# Nanobody design against a DUF6894 domain

The target was a DUF6894 domain-containing protein from Sphingomonadaceae.

Target sequence: MARYLLHLHNRTGHTRDDEGLDLPDVAAARDEAIRSIRSILSSEILEGQMDLDGRIDICGEDGETLAVVRFSEAVQLKAEA

Starting nanobody, numbered sequentially along the chain: QVQLVESGGGLVQAGASLRLSCAASGSFSSSRFYGRGWYRQAPGKQRELVAAINNRYGITNYADSVKGRFTISRDRAKNMVYLQMNSLKPEDTAVYYCNFRDITDSGTEESWGQGTQVTVSS

A model of the two together, with the target as the first chain:
């Protein structure tokens, strides 16, 4: 278990995750980031928007960036056939 | 399983304010239901989004009809979601529902409250 901070960067700026989460590893932190991004995008779609210009930086408590999950990694866009 | 209870509705005159509260109870991880929000349904109309908030980051979305008048907020520690409704109009008359939501690979998991009536007289 370690504490991970999932900091958001999007078109409106930087939102720090000051609380963080205790998770078993970085892979679990990536899963959390994916769920967070899907929640953000699902609300935007209700307004007819989907802005994929963003990422979550997964950091340790020491400030080291351990992983980056871009918004485009959380969804698959299928083109019209 | 999460259970949602709305409160703060009532009958007011146009131009007044109301504050709706949504209390969540039940056993769920703090990483669940990042999508939280308020919907409303007037008689004979479809349920529509009023406001949504991302519980982790506080990012908000609003229906055009309420922008500048309504403010959604949350208290993460208490699992509370609020809707401050200012400058109320008769067209805001509806039953207001709280919604908690997760979007996963397998679909949408969501919970709804029973609703609270808001009536705005002219």
């Amino acid at each position: 278990m370690a504490r991970y901070l999932l900091h958001l960067h999007n078109r409106t700026g930087h939102t720090r995750d000051d609380e963080g989460l205790d998770l078993p590893d970085v892979a679990a932190a990536r899963d959390e980031a994916i769920r967070s991004i899907r929640s953000i995008l699902s609300s935007e779609i209700l307004e007819g928007q989907m802005d994929l210009d963003g990422r979550i930086d997964i950091c340790g408590e020491d400030g080291e960036t351990l992983a980056v999950v871009r918004f485009s990694e959380a969804v698959q866009l299928k083109a019209e056939a | 399983q999460v259970q949602l209870v709305e409160s703060g509705g009532g009958l007011v005159q146009a131009g007044a304010s109301l504050r709706l509260s949504c209390a969540a109870s039940g056993s769920f991880s703090s990483s669940r239901f990042y999508g939280r929000g308020w919907y409303r349904q007037a008689p004979g109309k479809q349920r529509e989004l009023v406001a949504a908030i991302n519980n982790r980051y506080g990012i908000t979305n609003y229906a055009d009809s309420v922008k500048g008048r309504f403010t959604i907020s949350r208290d993460r520690a208490k699992n509370m979601v609020y809707l401050q409704m200012n400058s109320l109009k008769p067209e805001d008359t509806a039953v207001y529902y709280c919604n908690f939501r997760d979007i996963t690979d397998s679909g949408t998991e969501e919970s709804w409250g029973q609703g609270t009536q808001v009536t705005v007289s002219s």

All structures and binding outcomes here were computed predictions, and none was measured in an experiment.

## CDR1 at the target's helical face

G35I replaced a CDR1 glycine whose backbone hydrogen-bonded to target S39. The variant was predicted to bind more tightly than the starting design and became the baseline. I35 packed against S39, probably supplying surface that glycine lacked. The pose also shifted: binder F33 reached target L6, L21 and S36, while binder Y34 left target E32, R35 and S36.

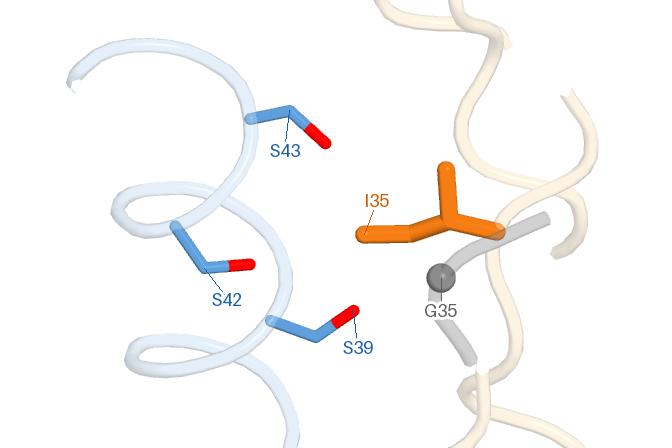
G35I beside target S39, S42 and S43, with the old side chain gray, the new one orange and target residues blue. These views use one predicted model apiece and draw its polar contacts as dashes; some don't hold up in repeat predictions, and the text doesn't count them.

## CDR2 at the target's strands, and CDR3

Y57F/I59E changed two CDR2 residues. Y57 had hydrogen-bonded to the backbone of target L6 and packed against target L8, T15 and I40, while I59 touched the same L8 and I40. Together, the replacements greatly loosened predicted binding. No reliable pose emerged. Losing a hydroxyl and putting a charge against hydrophobic residues could both have been costly, but this pair did not separate them.

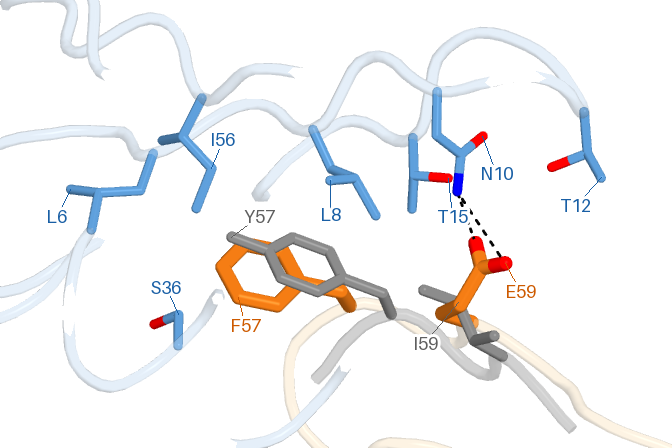
Y57F/I59E near target L6, L8, N10, T15 and I56.

T104D replaced a CDR3 threonine that only grazed target R35. With it, the modelled complex was less stable. D104 formed no lasting contact despite the nearby arginine. Binder F33 lost target L6 and L21, and binder R101 lost a hydrogen bond to target S43, suggesting an indirect cost.

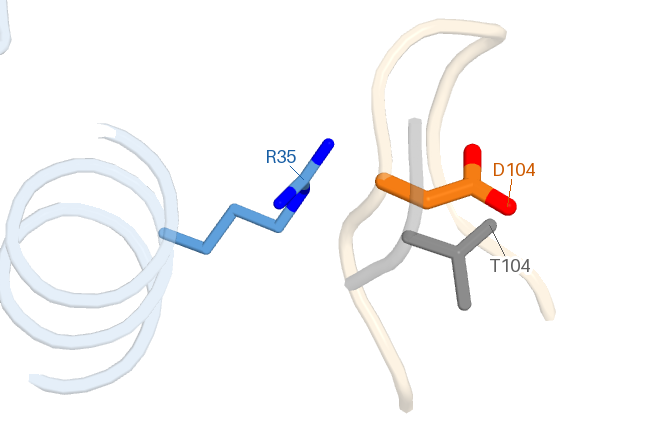
T104D near target R35.

Y57H exchanged the tyrosine bonded to target L6 for a smaller ring. This variant was expected to bind far less tightly than the baseline. It had no dependable pose, perhaps because histidine is too short to make that bond and too polar for target L8 and I40.

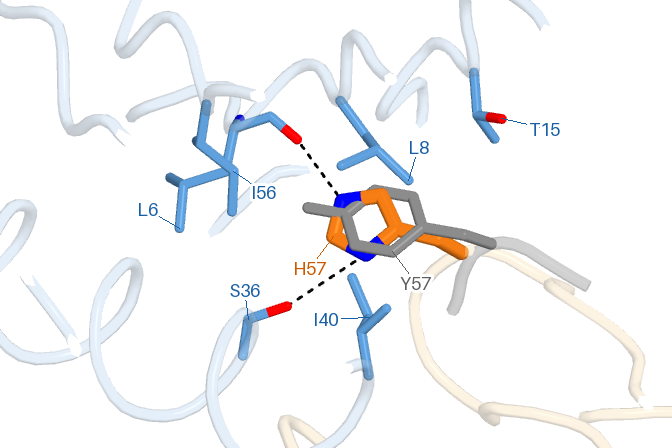
Y57H among target L6, L8, T15, I40 and I56.

Y57W/I103F enlarged the same tyrosine and a CDR3 isoleucine that rested on target R38 and S39. The pair sharply weakened predicted binding. The model could not place the binder with confidence. Tryptophan lacks the hydroxyl and may have crowded the site, though either replacement could have contributed.

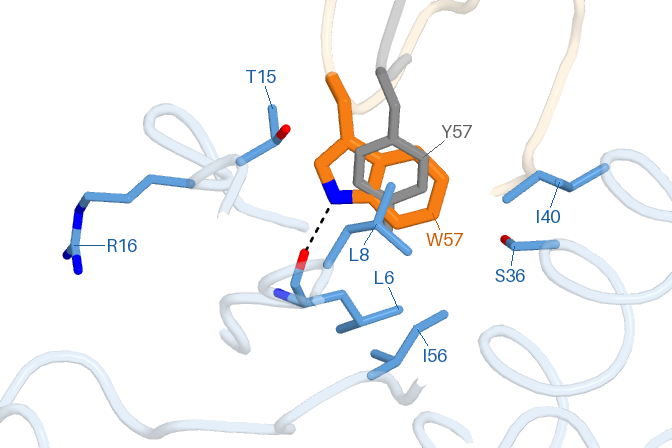
Y57W among target L6, L8, T15, I40 and I56.

## CDR1 and its neighbors around target S36 and S39

Y34N replaced a CDR1 tyrosine that had no consistent target contact in the baseline. The complex was computed to be more stable, and Y34N joined G35I in the baseline. N34 only brushed target E32, S36 and S39. However, binder R56 gained a salt bridge to E32 and a hydrogen bond to S36, and binder S31 met target L21, while binder F33 withdrew. Removing the bulky ring probably let these neighbors settle differently.

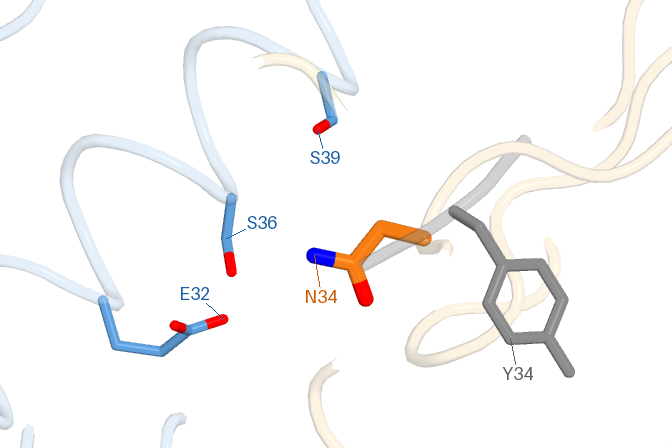
Y34N near target E32, S36 and S39.

F33P replaced the CDR1 phenylalanine, which no longer held the target. The variant was predicted to bind less tightly than the baseline. P33 nevertheless packed against target R35 and S36, and binder N54 gained a hydrogen bond to target S39. These contacts did not explain the loss, although proline may have constrained the loop unfavorably.

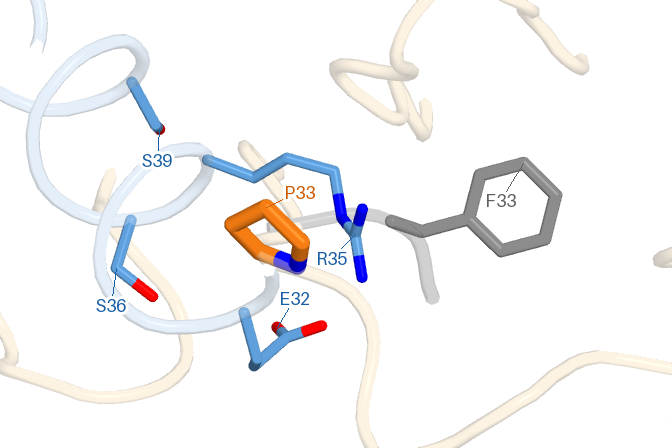
F33P near target E32, R35, S36 and S39, with the old binder overlaid on the new pose.

F33P/I103F combined that proline with a replacement for I103, which now lightly touched target R35, R38, S39 and S42. The combination loosened modelled binding. P33 made the same contacts as before, and F103 packed against R38, S39 and S42. Again, the added contacts left the decline unexplained.

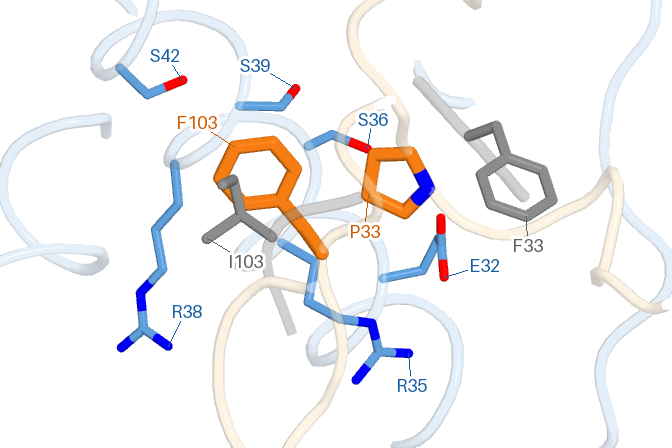
F33P/I103F near target R35, S36, R38, S39 and S42.

N54H replaced a CDR2 asparagine that grazed target S39 and I40. The predicted complex became less stable. H54 packed against I40, and binder R56 gained a salt bridge to target D17. Neither accounted for the loss, so asparagine may have mattered more for the loop's shape.

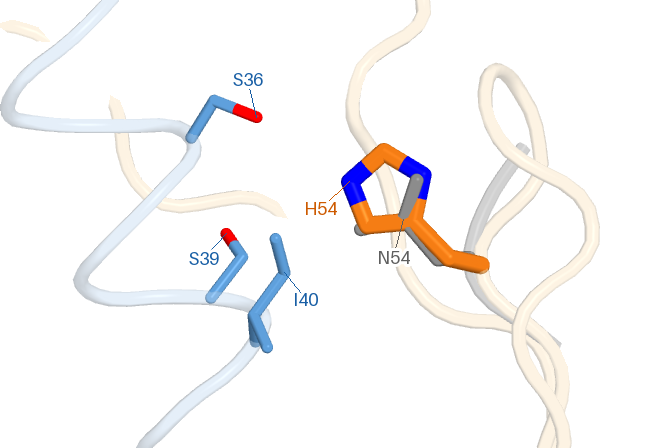
N54H near target S36, S39 and I40.

S30L replaced a CDR1 serine in faint contact with target E19 and L21. This variant was expected to bind more weakly than the baseline. L30 found no stable partner. Binder R56 traded its bonds to target E32 and S36 for a salt bridge to target D17, and binder R76 stopped packing against target E19. That rearrangement was the likely cost.

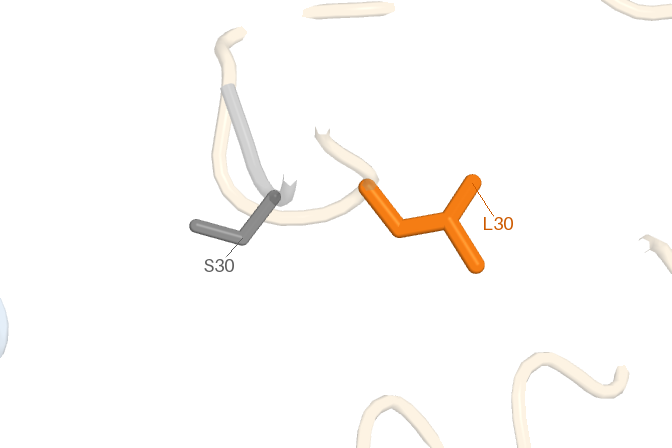
S30L, with the old binder overlaid on the new pose and no target residue close enough to draw.

I103F alone replaced the isoleucine skimming target R35, R38, S39 and S42. It greatly loosened predicted binding. F103 packed only against S39. Binder R32 and F33 moved onto the target, while binder R56 lost target E32 and S36. The ring seemed to disturb the wider interface, and its milder effect alongside P33 suggested a dependence on CDR1.

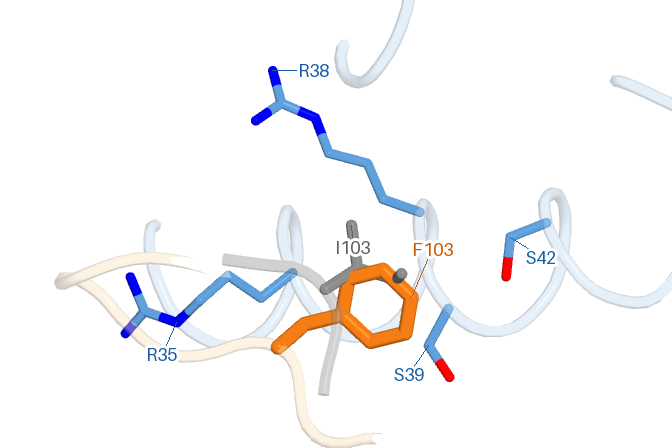
I103F near target R35, R38, S39 and S42.

## CDR2 and CDR1 across the strands and helical face

Y57N replaced the tyrosine that bonded to the target's L6 backbone and by now packed against target L8, T15, I40 and I56. The modelled complex was far less stable. No trustworthy pose was found. Asparagine can form hydrogen bonds, but probably had neither the reach nor the hydrophobic surface for this site.

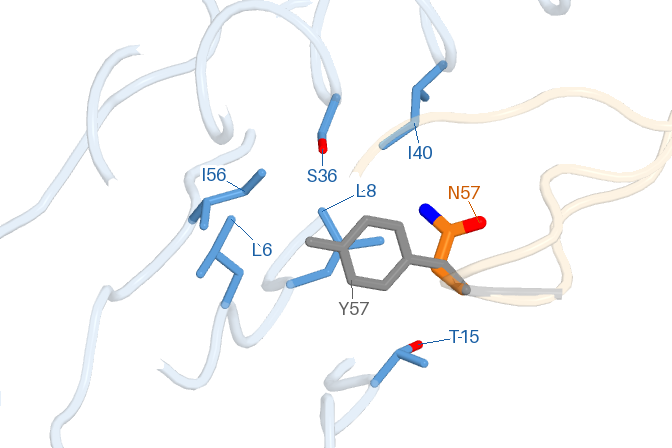
Y57N among target L6, L8, T15, I40 and I56, with the variant overlaid on the earlier design's pose.

R32S replaced a CDR1 arginine with no persistent target contact. The variant was predicted to bind less tightly than the baseline. S32 made no contact either, but binder F33 moved onto target L21, S36 and S39. Binder S31 lost L21, and binder R56 lost target E32 and S36. This largely reversed the changes seen with Y34N, suggesting that the arginine helped arrange CDR1.

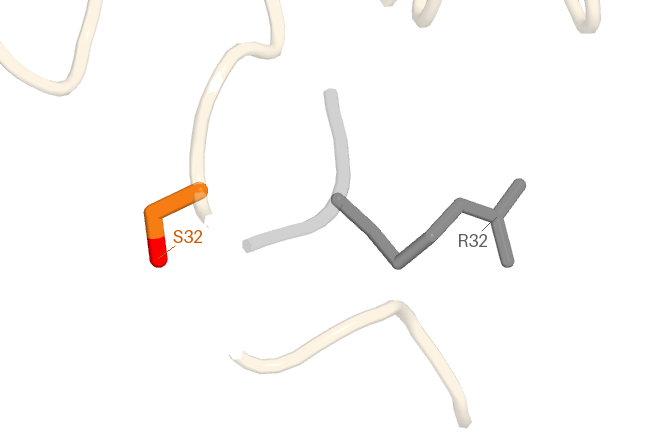
R32S, with the old binder overlaid on the new pose and no target residue close enough to draw.

N54V put a branched hydrophobic residue in place of the asparagine beside target S39 and I40. The replacement weakened computed binding. V54 packed against both, while binder N61 switched its hydrogen bond from target E47 to S43. As with histidine, closer packing brought no benefit, consistent with a structural role for asparagine.

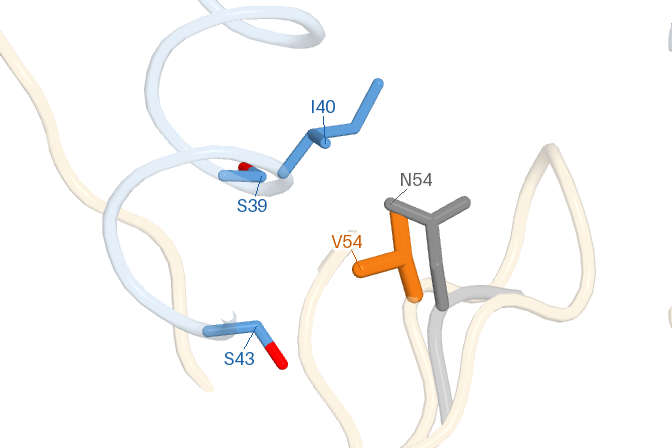
N54V near target S39, I40 and S43.

Y57F alone removed just the hydroxyl from the tyrosine bonded to target L6. The complex was predicted to be far less stable. F57 still packed against target L8, T15, I40 and I56 and added S36, but the bond to L6 was gone, as was binder R56's packing against target D17. Every replacement tried here lacked that hydroxyl, which pointed to the backbone hydrogen bond as a key anchor.

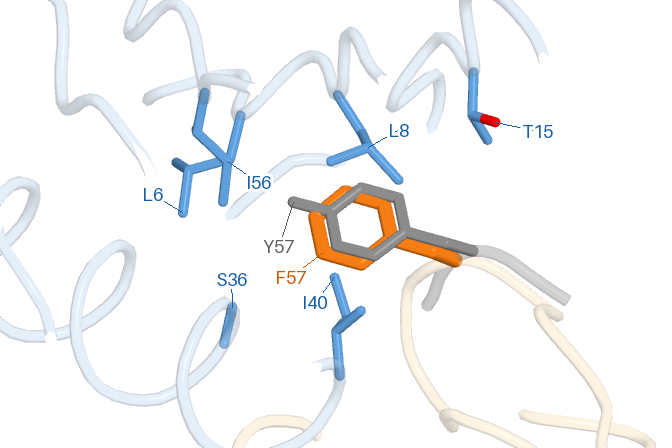
Y57F among target L6, L8, T15, S36, I40 and I56.

I35S shortened the CDR1 isoleucine that packed against target S39. The variant was expected to bind less tightly than the baseline. S35 lost that contact, and binder N61 lost its hydrogen bond to target E47. Since glycine had also fared worse than isoleucine, this position appeared to need enough bulk to reach the helix.

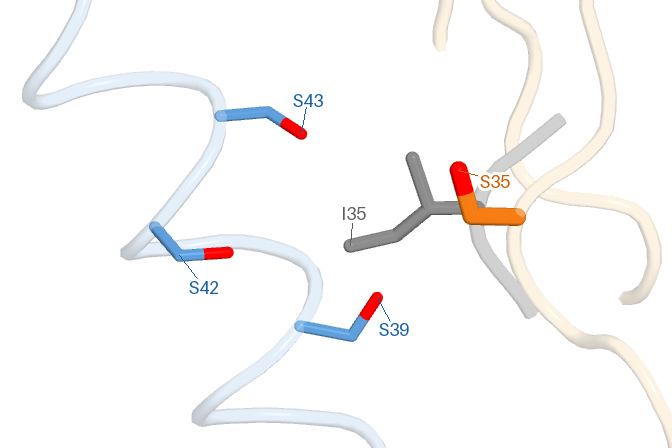
I35S near target S39, S42 and S43.

## The outer edges of CDR1 and CDR3

N34D added a negative charge where asparagine brushed target E32, S36 and S39. The replacement roughly preserved predicted binding, and the baseline kept N34. D34 packed against S39 but lay near the like-charged E32. These effects may have cancelled, or small size may have mattered more than charge.

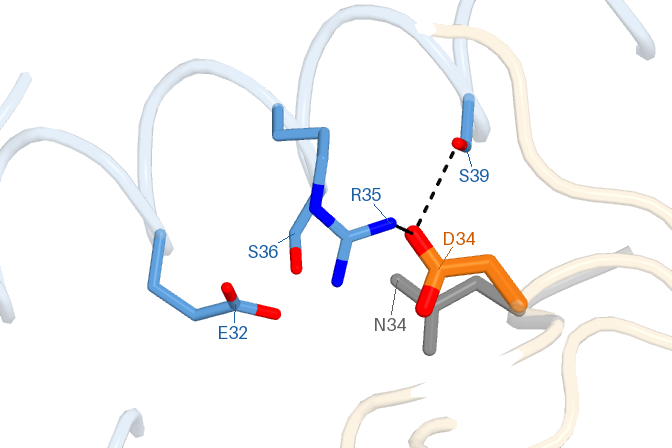
N34D near target E32, R35, S36 and S39.

E109Y replaced a CDR3 glutamate with no regular target contact. The modelled complex was about as stable as before, and the replacement was not kept. Y109 also stayed clear of the target, which probably explained the indifference.

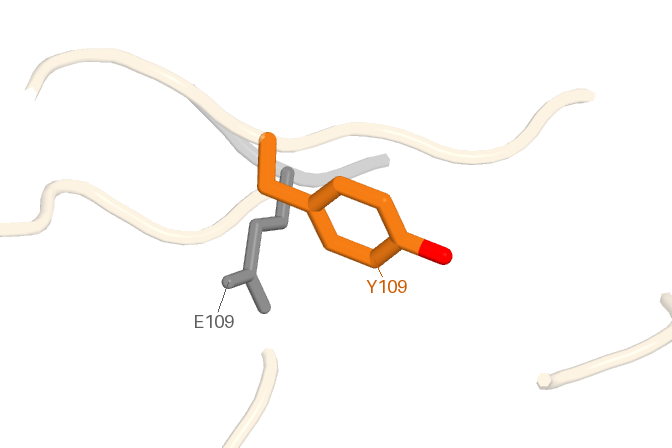
E109Y, with no target residue close enough to draw.

S31G/E110D changed a CDR1 serine that packed against target L21 and a CDR3 glutamate with no sustained contact. The variant was predicted to bind more tightly than the baseline, and both replacements were kept. G31 only grazed target L21 and E32, D110 stayed off the target, and binder I103 packed against target R38. The loops may have adjusted slightly, but neither replacement was tested alone, so neither could be credited.

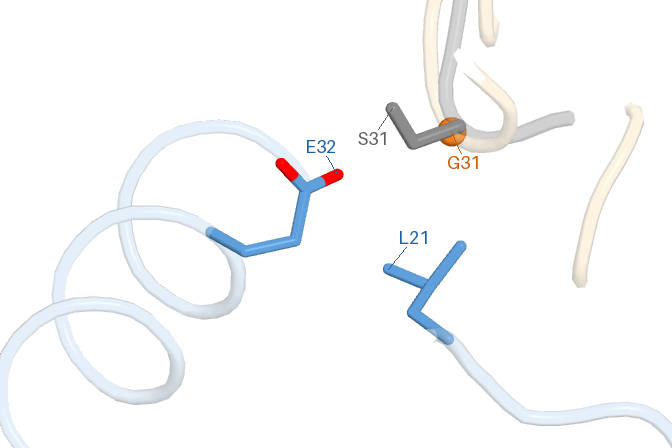
S31G near target L21 and E32.

## The resulting complex

The best design carried S31G/Y34N/G35I/E110D. It was predicted to bind far more tightly than the starting nanobody, with moderate confidence in the modelled interface.

Final sequence: QVQLVESGGGLVQAGASLRLSCAASGSFSSGRFNIRGWYRQAPGKQRELVAAINNRYGITNYADSVKGRFTISRDRAKNMVYLQMNSLKPEDTAVYYCNFRDITDSGTEDSWGQGTQVTVSS

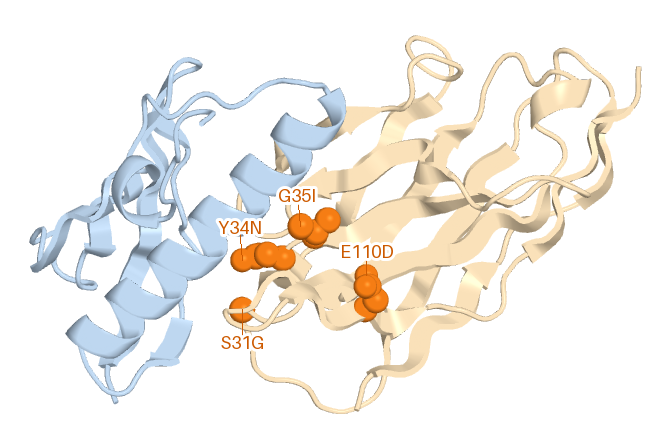
The whole final complex, with the target pale blue, the binder pale orange and side chains that differ from the start as orange spheres.

## What the target wants from a binder

Above all, the predictions favored tyrosine at binder position 57, with its ring against target L8, T15, I40 and I56 and its hydroxyl available to the target's L6 backbone. Beside it, binder R56 bonded to target E32 and S36, links that disappeared in several variants predicted to bind more weakly. Along the helical face, the models preferred isoleucine at binder position 35 against target S39, and isoleucine over phenylalanine at 103 against target R38, S39 and S42. They also favored a small polar residue at binder position 34 and asparagine at 54.

Other contacts in the final model were never tested individually. Binder I59 and L49 packed against target I40 and L46, and binder N61 and Y62 met target E47. Binder R76 formed salt bridges with target D17 and E19, as binder D105 did with target R38.

The predictions argued against replacing binder Y57, and against proline at binder position 33, leucine at 30, serine at 32 or 35 and aspartate at 104. Extra contacts alone were a poor guide, and even CDR1 residues that did not touch the target appeared to influence how the rest of the binder sat.